Antibody substitutions at a greasy, lysine-rich protein surface

The site on this target, a pyridoxamine 5'-phosphate oxidase N-terminal domain-containing protein from the Patescibacteria group, poses a problem of mixed chemistry. Its helices carry isoleucines and leucines among lysines and acidic residues, so a binder has to cover hydrophobic surface without stranding charges away from water.

Target sequence: MGKRTNVLIGQDIFKFLNKNGIMTLATQSSKGPWVCTVYYGIDKDMNLYIVTDPNSIHGKDMTKNNKIAFNIFDSHQKIFGPKKGIQGSGTIEKVKGIINLTKALALWHKQNPGVEKEITIKEVIKFADTNIWRITPKYLKFFNKELYAPEEYGIWEA

Starting antibody Fv: VH: QVQLVQSGAEVKKPGASVKVSCKGSGYNFIFYVMHWVRQAPGQRLEWIGEIIIIFREARYNQKFKGRVTLTVDISASTAYMELSSLRSEDTAVYYCARLALFTPYFDIWGQGTLVTVSS VL: DVVMTQSPLSLPVTPGEPASISCRSSQSLFFDDVMNYLNWYLQKPGQSPQLLIYGASNRASGVPDRFSGSGSGTDFTLKISRVEAEDVGVYYCMQAYQEPMTFGQGTKVEIK

Computed backbone of the complex, before any changes:
């Protein structure tokens, strides 16, 4: 049946990710799973960038175990209406180097306007309680009945 | 007055190491990134690496990885570049340079340190 | 690595006349429609480099308005509208788009 190629499904996913800015992020420790809500930016290669505290529960989890999962959806979707959402897994790492930090923050602000004066490169390098992290997706499932009949989802793999 | 003052010229033999210091004054040292750049005679400027001072996190041009170490002494407001296993090709003026906070350009440069490697 | 190519490498000038220096990168320096990561420095004789232009076209504080930068993507130009004796030295472009940061060969500007 009509599954799209990995490249075409990736393009559909990128469009959806680029229109949104909030994810539920799942992390893992020896004590079990944890979840948090984070804002994200995206680059042309579908890497996702988040700004969050490395000393939070999820920050400590991600420092010890770089495997993560996430989802992106609209919580106001009606049960009988069209549903769109991403379920994903991948790896996360702290962004290092000033060139990489500057680029990542620019992408994050592009997708999350309004706090450019509060969340700056100065603040990231000045305070150890604000880090930028890059998520590299490995597996993405995009639920979209309009694009993917009859399966109702597309799958992208790195 | 914002300044970067480097240690004096050095003459070294092949196989030795050199450690160049760069003292920052007139600004809050820990809130900046320090870069190192060199210029061999008649050659273009060449980026060596950077250190994000508060994190003590260094990154290097792969050309120098394994031979260069960037460190800081925050209490002395001083950054250091150590280059080991020196070769005659390492003869150059070595600069420290402060990265600006808002865009990646070097707004303040040290006076340069000539390192001469000769047998 | 991003290769930066300047032309000319030597530029003898007469004071009061214009000068133009070209810089070409091996890949685009225009990041995601935000800005060009291209900077210009002047190294006067016996001195450390000093910033002239950042982001392809923005003059650094204290730089006279006879200096201007233009271009985008892979092709950039530094212009001096009326060269003065104090403008002699070596001009470098530098990309800050990706690691390692790389410089052009330099353009030596000198009075004829």
């Amino acid at each position: 049946m009509g599954k799209r190629t990995n490249v075409l499904i990736g393009q559909d996913i990128f469009k959806f990710l680029n229109k949104n800015g909030i994810m539920t992020l799942a992390t893992q420790s020896s004590k079990g799973p944890w979840v948090c809500t984070v804002y994200y930016g995206i680059d042309k290669d579908m890497n996702l960038y988040i700004v969050t505290d490395p000393n939070s529960i999820h920050g400590k989890d991600m420092t010890k175990n770089n495997k993560i999962a996430f989802n992106i959806f609209d919580s106001h979707q009606k049960i009988f209406g069209p549903k769109k959402g991403i379920q994903g897994s991948g790896t996360i790492e702290k962004v290092k180097g000033i060139i990489n930090l500057t680029k990542a923050l620019a992408l994050w602000h592009k997708q999350n306007p309004g706090v450019e004066k509060e969340i700056t490169i100065k603040e990231v390098i000045k305070f150890a309680d604000t880090n930028i992290w890059r998520i590299t997706p490995k597996y993405l499932k995009f639920f979209n009945k309009e694009l993917y009949a009859p399966e109702e989802y597309g799958i992208w793999e790195a | 007055q914002v300044q970067l003052v480097q240690s004096g010229a050095e003459v070294k033999k092949p196989g030795a190491s050199v450690k160049v210091s760069c003292k920052g004054s007139g600004y809050n040292f820990i809130f900046y990134v320090m870069h190192w750049v060199r210029q061999a005679p008649g050659q273009r400027l060449e980026w060596i690496g950077e250190i994000i001072i508060i994190f003590r996190e260094a990154r290097y041009n792969q050309k120098f990885k394994g031979r260069v170490t960037l460190t800081v002494d925050i209490s002395a407001s001083t950054a250091y570049m150590e280059l080991s296993s020196l070769r005659s090709e390492d003869t150059a003026v070595y600069y420290c340079a402060r990265l600006a906070l808002f865009t990646p350009y070097f707004d303040i440069w040290g006076q340069g340190t000539l390192v001469t490697v000769s047998s | 690595d991003v290769v930066m190519t300047q032309s000319p490498l030597s530029l003898p000038v007469t004071p009061g006349e214009p000068a133009s220096i070209s810089c070409r990168s091996s890949q685009s320096l225009f990041f995601d429609d935000v800005m060009n990561y291209l900077n210009w420095y002047l190294q006067k004789p016996g001195q450390s480099p000093q910033l002239l232009i950042y982001g392809a076209s923005n003059r650094a504080s204290g730089v006279p308005d006879r200096f201007s930068g233009s271009g985008s993507g892979t092709d950039f130009t530094l212009k001096i509208s009326r060269v003065e004796a104090e403008d002699v030295g070596v001009y470098y472009c530098m990309q800050a788009y990706q690691e390692p940061m790389t410089f052009g060969q330099g353009t030596k500007v000198e009075i004829k």

HC and LC denote the antibody's heavy and light chains, each numbered sequentially. All structures and binding changes here come from a computational model assessing predicted interfaces, and none is measured.

1. Predicted binding after HC E50V, in CDR-H2, is reduced. The glutamate lies against target G97 and I98 and hydrogen-bonds to the I98 backbone, where a loop gives way to a helix. Valine's side chain cannot make that bond, a likely cause of the loss, although the mutant yields no reliable structure to inspect. The starting design stays.

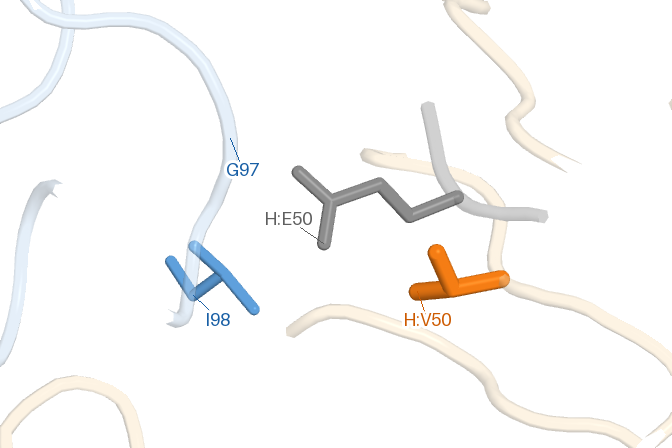
HC E50V beside target G97 and I98, with the old side chain in gray, the new one in orange and target residues in blue. Each close-up shows one of several predicted models, with close polar atoms joined by dashes; the discussion ignores those that don't recur across predictions.

2. The model says LC M101E, in CDR-L3, weakens the interface. Methionine rests against target I99, whereas the glutamate mutant cannot be placed with confidence. A carboxylate probably pays too much to shed its water beside an isoleucine. Methionine is retained.

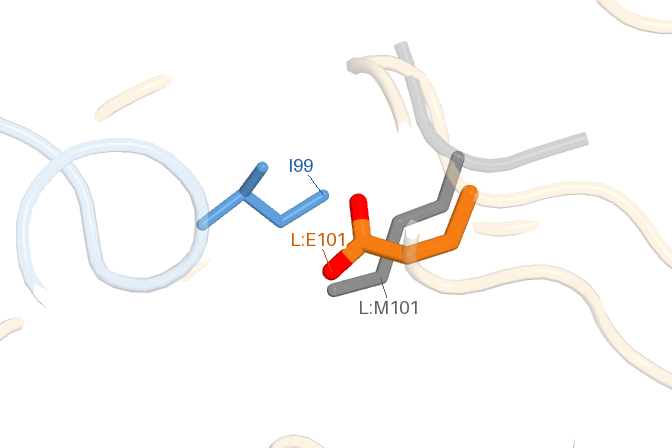
LC M101E with target I99.

3. Where HC E57G is made, in CDR-H2, predicted affinity climbs. The glutamate only grazes target K96, and glycine makes no lasting contact, so the effect seems indirect. HC F55 gains target D129 and T130, and HC F31 gains target K122, while HC E50 loses target G97 and HC R59 loses target K96. Glycine's backbone freedom may let the loop settle more favorably. This mutant becomes the best design so far.

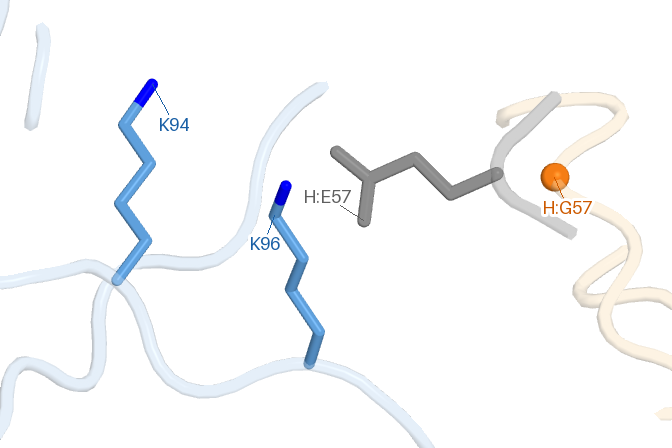
HC E57G with target K94 and K96.

4. Mutant LC Y97W, in CDR-L3, behaves in the model as a severely compromised binder. Tyrosine lies against target K103 and hydrogen-bonds to it through its own backbone. With tryptophan, no dependable bound structure emerges, perhaps because the larger ring does not fit this arrangement. Tyrosine stays.

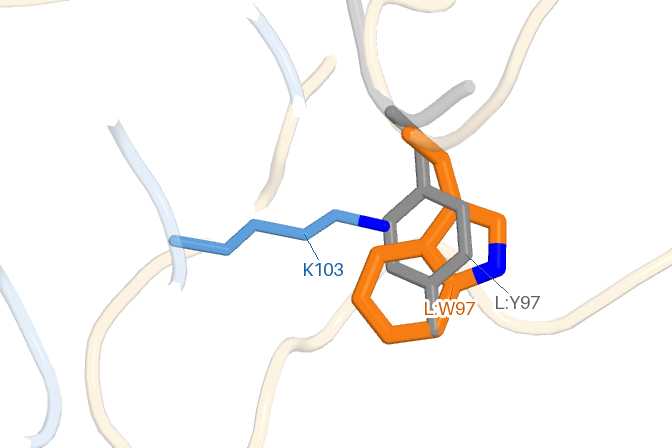
LC Y97W with target K103.

5. It would seem that HC F31I, in CDR-H1, leaves predicted affinity far lower. The phenylalanine contacts target K122 and K126, whose long hydrocarbon stems can lie along a ring. Isoleucine branches close to the backbone and may be the wrong shape, but its modelled complex is too uncertain to confirm this. The substitution is dropped.

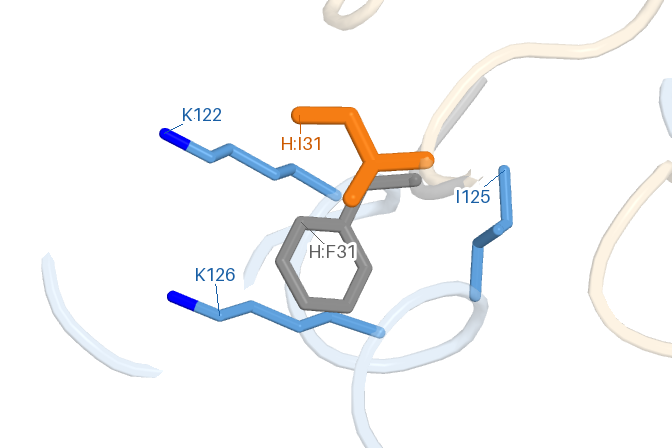
HC F31I with target K122, I125 and K126.

6. Predicted binding after HC Y32H, in CDR-H1, is about unchanged. Neither ring holds a steady contact with the target, which probably explains the tolerance. HC I52 picks up target I125 without evident benefit, and the best design so far keeps its tyrosine.

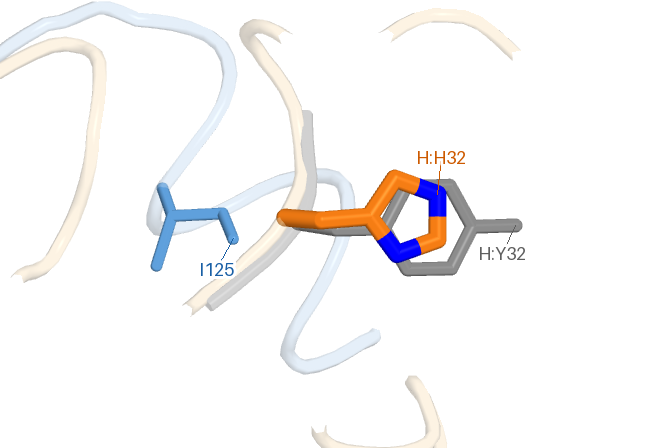
HC Y32H with target I125.

7. The model says HC A100K, in CDR-H3, greatly strengthens the interface. Alanine has no stable contact, while lysine just reaches target E118 on a helix. Opposite charges attract at a distance, which may help, though so light a touch hardly explains the size of the gain. Elsewhere, HC I52 gains target G97 and I98, and HC F31 trades target K122 for I125. The lysine is carried forward with HC G57.

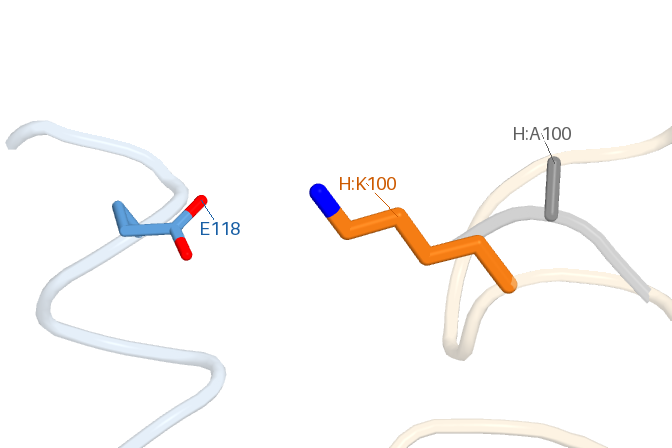
HC A100K with target E118.

8. Where HC F55Y is made, in CDR-H2, computed affinity falls steeply. Phenylalanine covers target loop residues A128, D129 and T130. Tyrosine gives these up and merely brushes target L101 and F127, while HC F102 loses target I121. The snug fit apparently has no place for an added polar group, so phenylalanine remains.

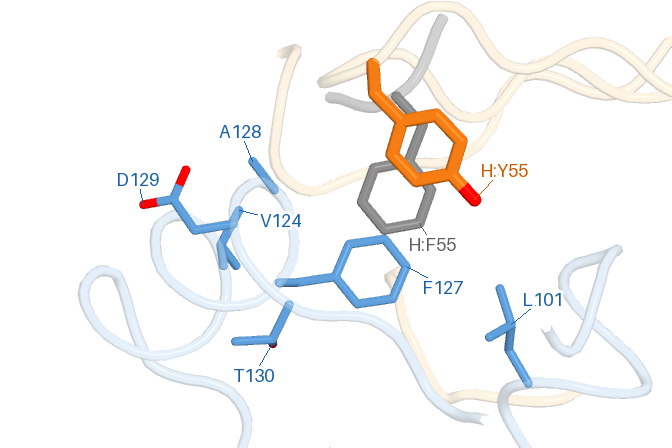
HC F55Y with target L101, V124, F127, A128, D129 and T130.

9. The mutant combining HC F31W in CDR-H1 with LC A96G in CDR-L3 behaves as a weaker binder in the model. Tryptophan keeps target I125 and adds K122, and HC F55 also gains target I125. Glycine, like alanine, only skims target I99. These contacts do not explain the decline, and neither substitution can be blamed alone. Both are dropped.

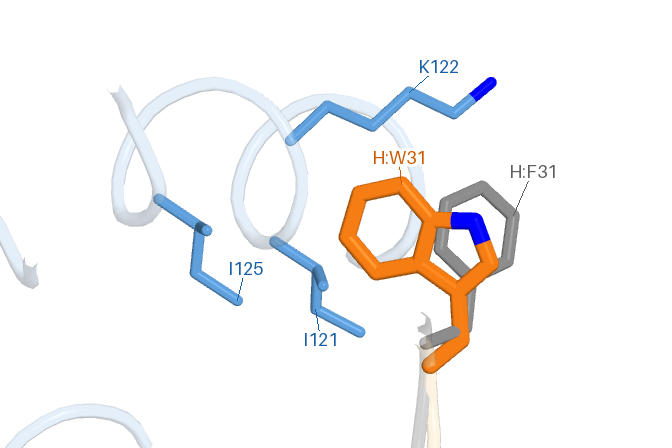
HC F31W with target I121, K122 and I125.

10. It would seem that HC F55K with HC G57E, both in CDR-H2, leaves predicted affinity much lower. Lysine hydrogen-bonds to the target T130 backbone but gives up the ring's packing across that loop, and the restored glutamate finds no steady partner. HC I52 loses target G97 and I98, HC E50 regains target G97, and HC F31 shifts from target I125 to K122 and K126. Mutants 3 and 8 suggest that both substitutions could contribute. Neither is kept.

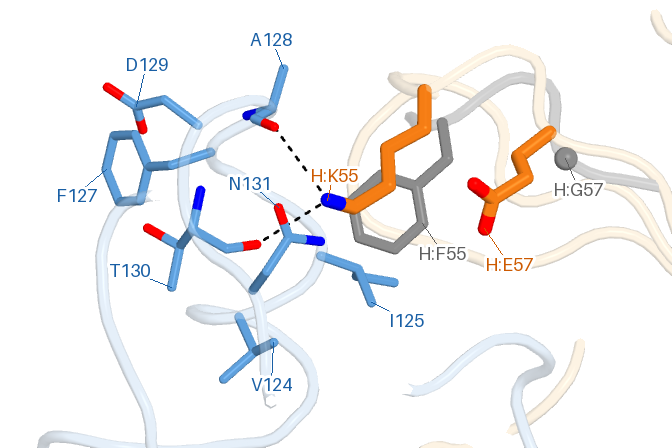
HC F55K and HC G57E with target V124, I125 and F127 through N131.

11. Predicted binding after HC I54F in CDR-H2 and LC Y97L in CDR-L3 is sharply reduced. Phenylalanine settles against target I125, where isoleucine only brushes target I125, F127 and A128. Leucine preserves both the packing and the backbone hydrogen bond with target K103. The contacts therefore leave the loss unexplained, and either substitution could be responsible. The best design so far stands.

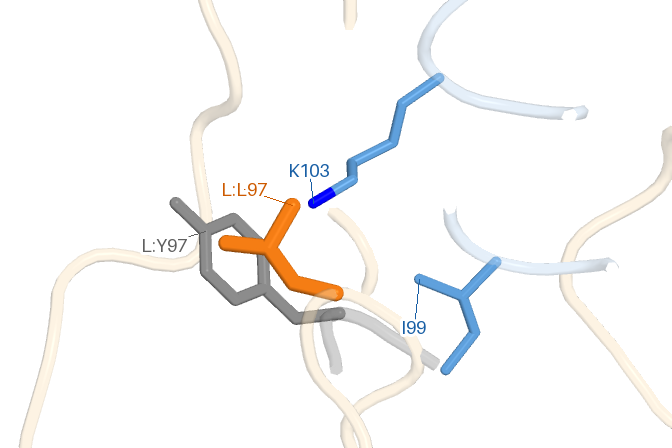
LC Y97L with target I99 and K103.

12. The model says HC F31E in CDR-H1, together with LC D32E in CDR-L1, strengthens the interface. HC E31 keeps target I125 and adds I121, so a ring is not essential here. Its unbranched stem may supply the packing while its charge suits the nearby lysines. LC E32 retains the aspartate's contacts with target D43, K44 and L107, its hydrogen bond to the K44 backbone, and the bond from its own backbone to target K110, though it brings like charge close to D43. HC I30, L101 and F102 gain target I125, I121 and T120, respectively, while HC I52 loses target G97 and I98. The credit cannot be divided, and both substitutions are carried forward.

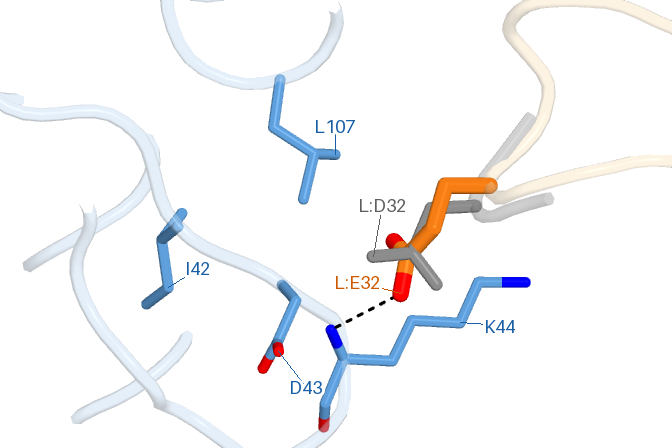
LC D32E with target I42, D43, K44 and L107.

13. Where HC E50H in CDR-H2 and LC E99M in CDR-L3 are made together, predicted affinity drops steeply. Beforehand, HC E50 touches target I98 and hydrogen-bonds to its backbone, while LC E99 only grazes target G97 and I99. The mutant has no trustworthy bound structure. Losing the hydrogen bond would agree with mutant 1, but the LC substitution may also matter. Both glutamates stay.

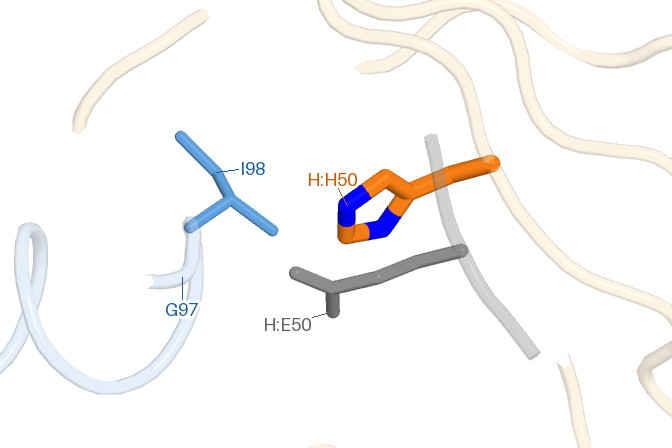
HC E50H with target G97 and I98.

14. Mutant HC I54T, in CDR-H2, behaves as a much poorer binder in the model. Isoleucine now sits against target A128, whereas threonine makes only glancing contact with target I125 and K126. HC I30 and E31 both lose target I125, and HC F55 loses target V124. The smaller, more polar side chain may fail to support the surrounding packing. Isoleucine is retained.

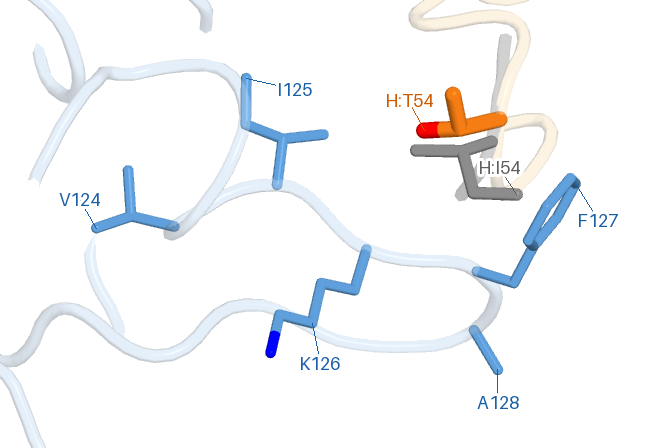
HC I54T with target V124 through A128.

The best design overall is mutant 12, which carries HC F31E, HC E57G, HC A100K and LC D32E. It is predicted to bind far better than the start, with a confidently modelled interface.

Final sequence: VH: QVQLVQSGAEVKKPGASVKVSCKGSGYNFIEYVMHWVRQAPGQRLEWIGEIIIIFRGARYNQKFKGRVTLTVDISASTAYMELSSLRSEDTAVYYCARLKLFTPYFDIWGQGTLVTVSS VL: DVVMTQSPLSLPVTPGEPASISCRSSQSLFFEDVMNYLNWYLQKPGQSPQLLIYGASNRASGVPDRFSGSGSGTDFTLKISRVEAEDVGVYYCMQAYQEPMTFGQGTKVEIK

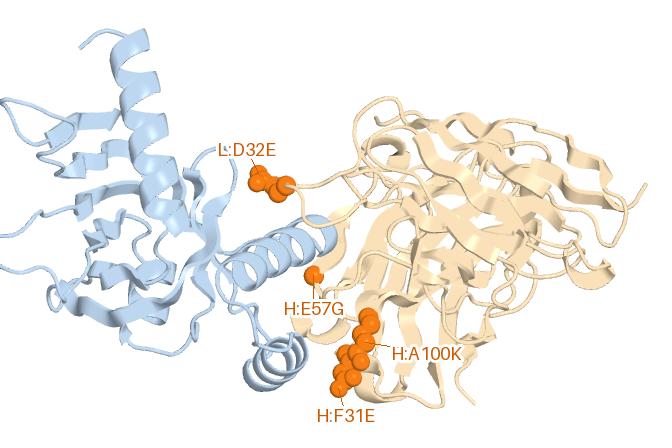
The whole final complex, with the target in pale blue, the binder in pale orange and side chains that differ from the start as orange spheres.

Against this target, the predictions favor a hydrophobic core with carefully placed polar groups. HC I54 and F55 supply nonpolar bulk around target A128, and HC E50 offers a carboxylate to the target I98 backbone. LC M101 gives target I99 a nonpolar partner, and tyrosine is preferred at LC 97, beside target K103. HC F102 and LC F31 also lay aromatic rings on the target's helices, though neither is varied here.

Around that core, the predictions favor glycine at HC 57, lysine at HC 100 near target E118, and glutamates at HC 31 and LC 32, supported only as a pair. They argue against polar side chains at HC 54 and 55, an acid at LC 101, tryptophan at LC 97, isoleucine at HC 31, and removing the carboxylate at HC 50.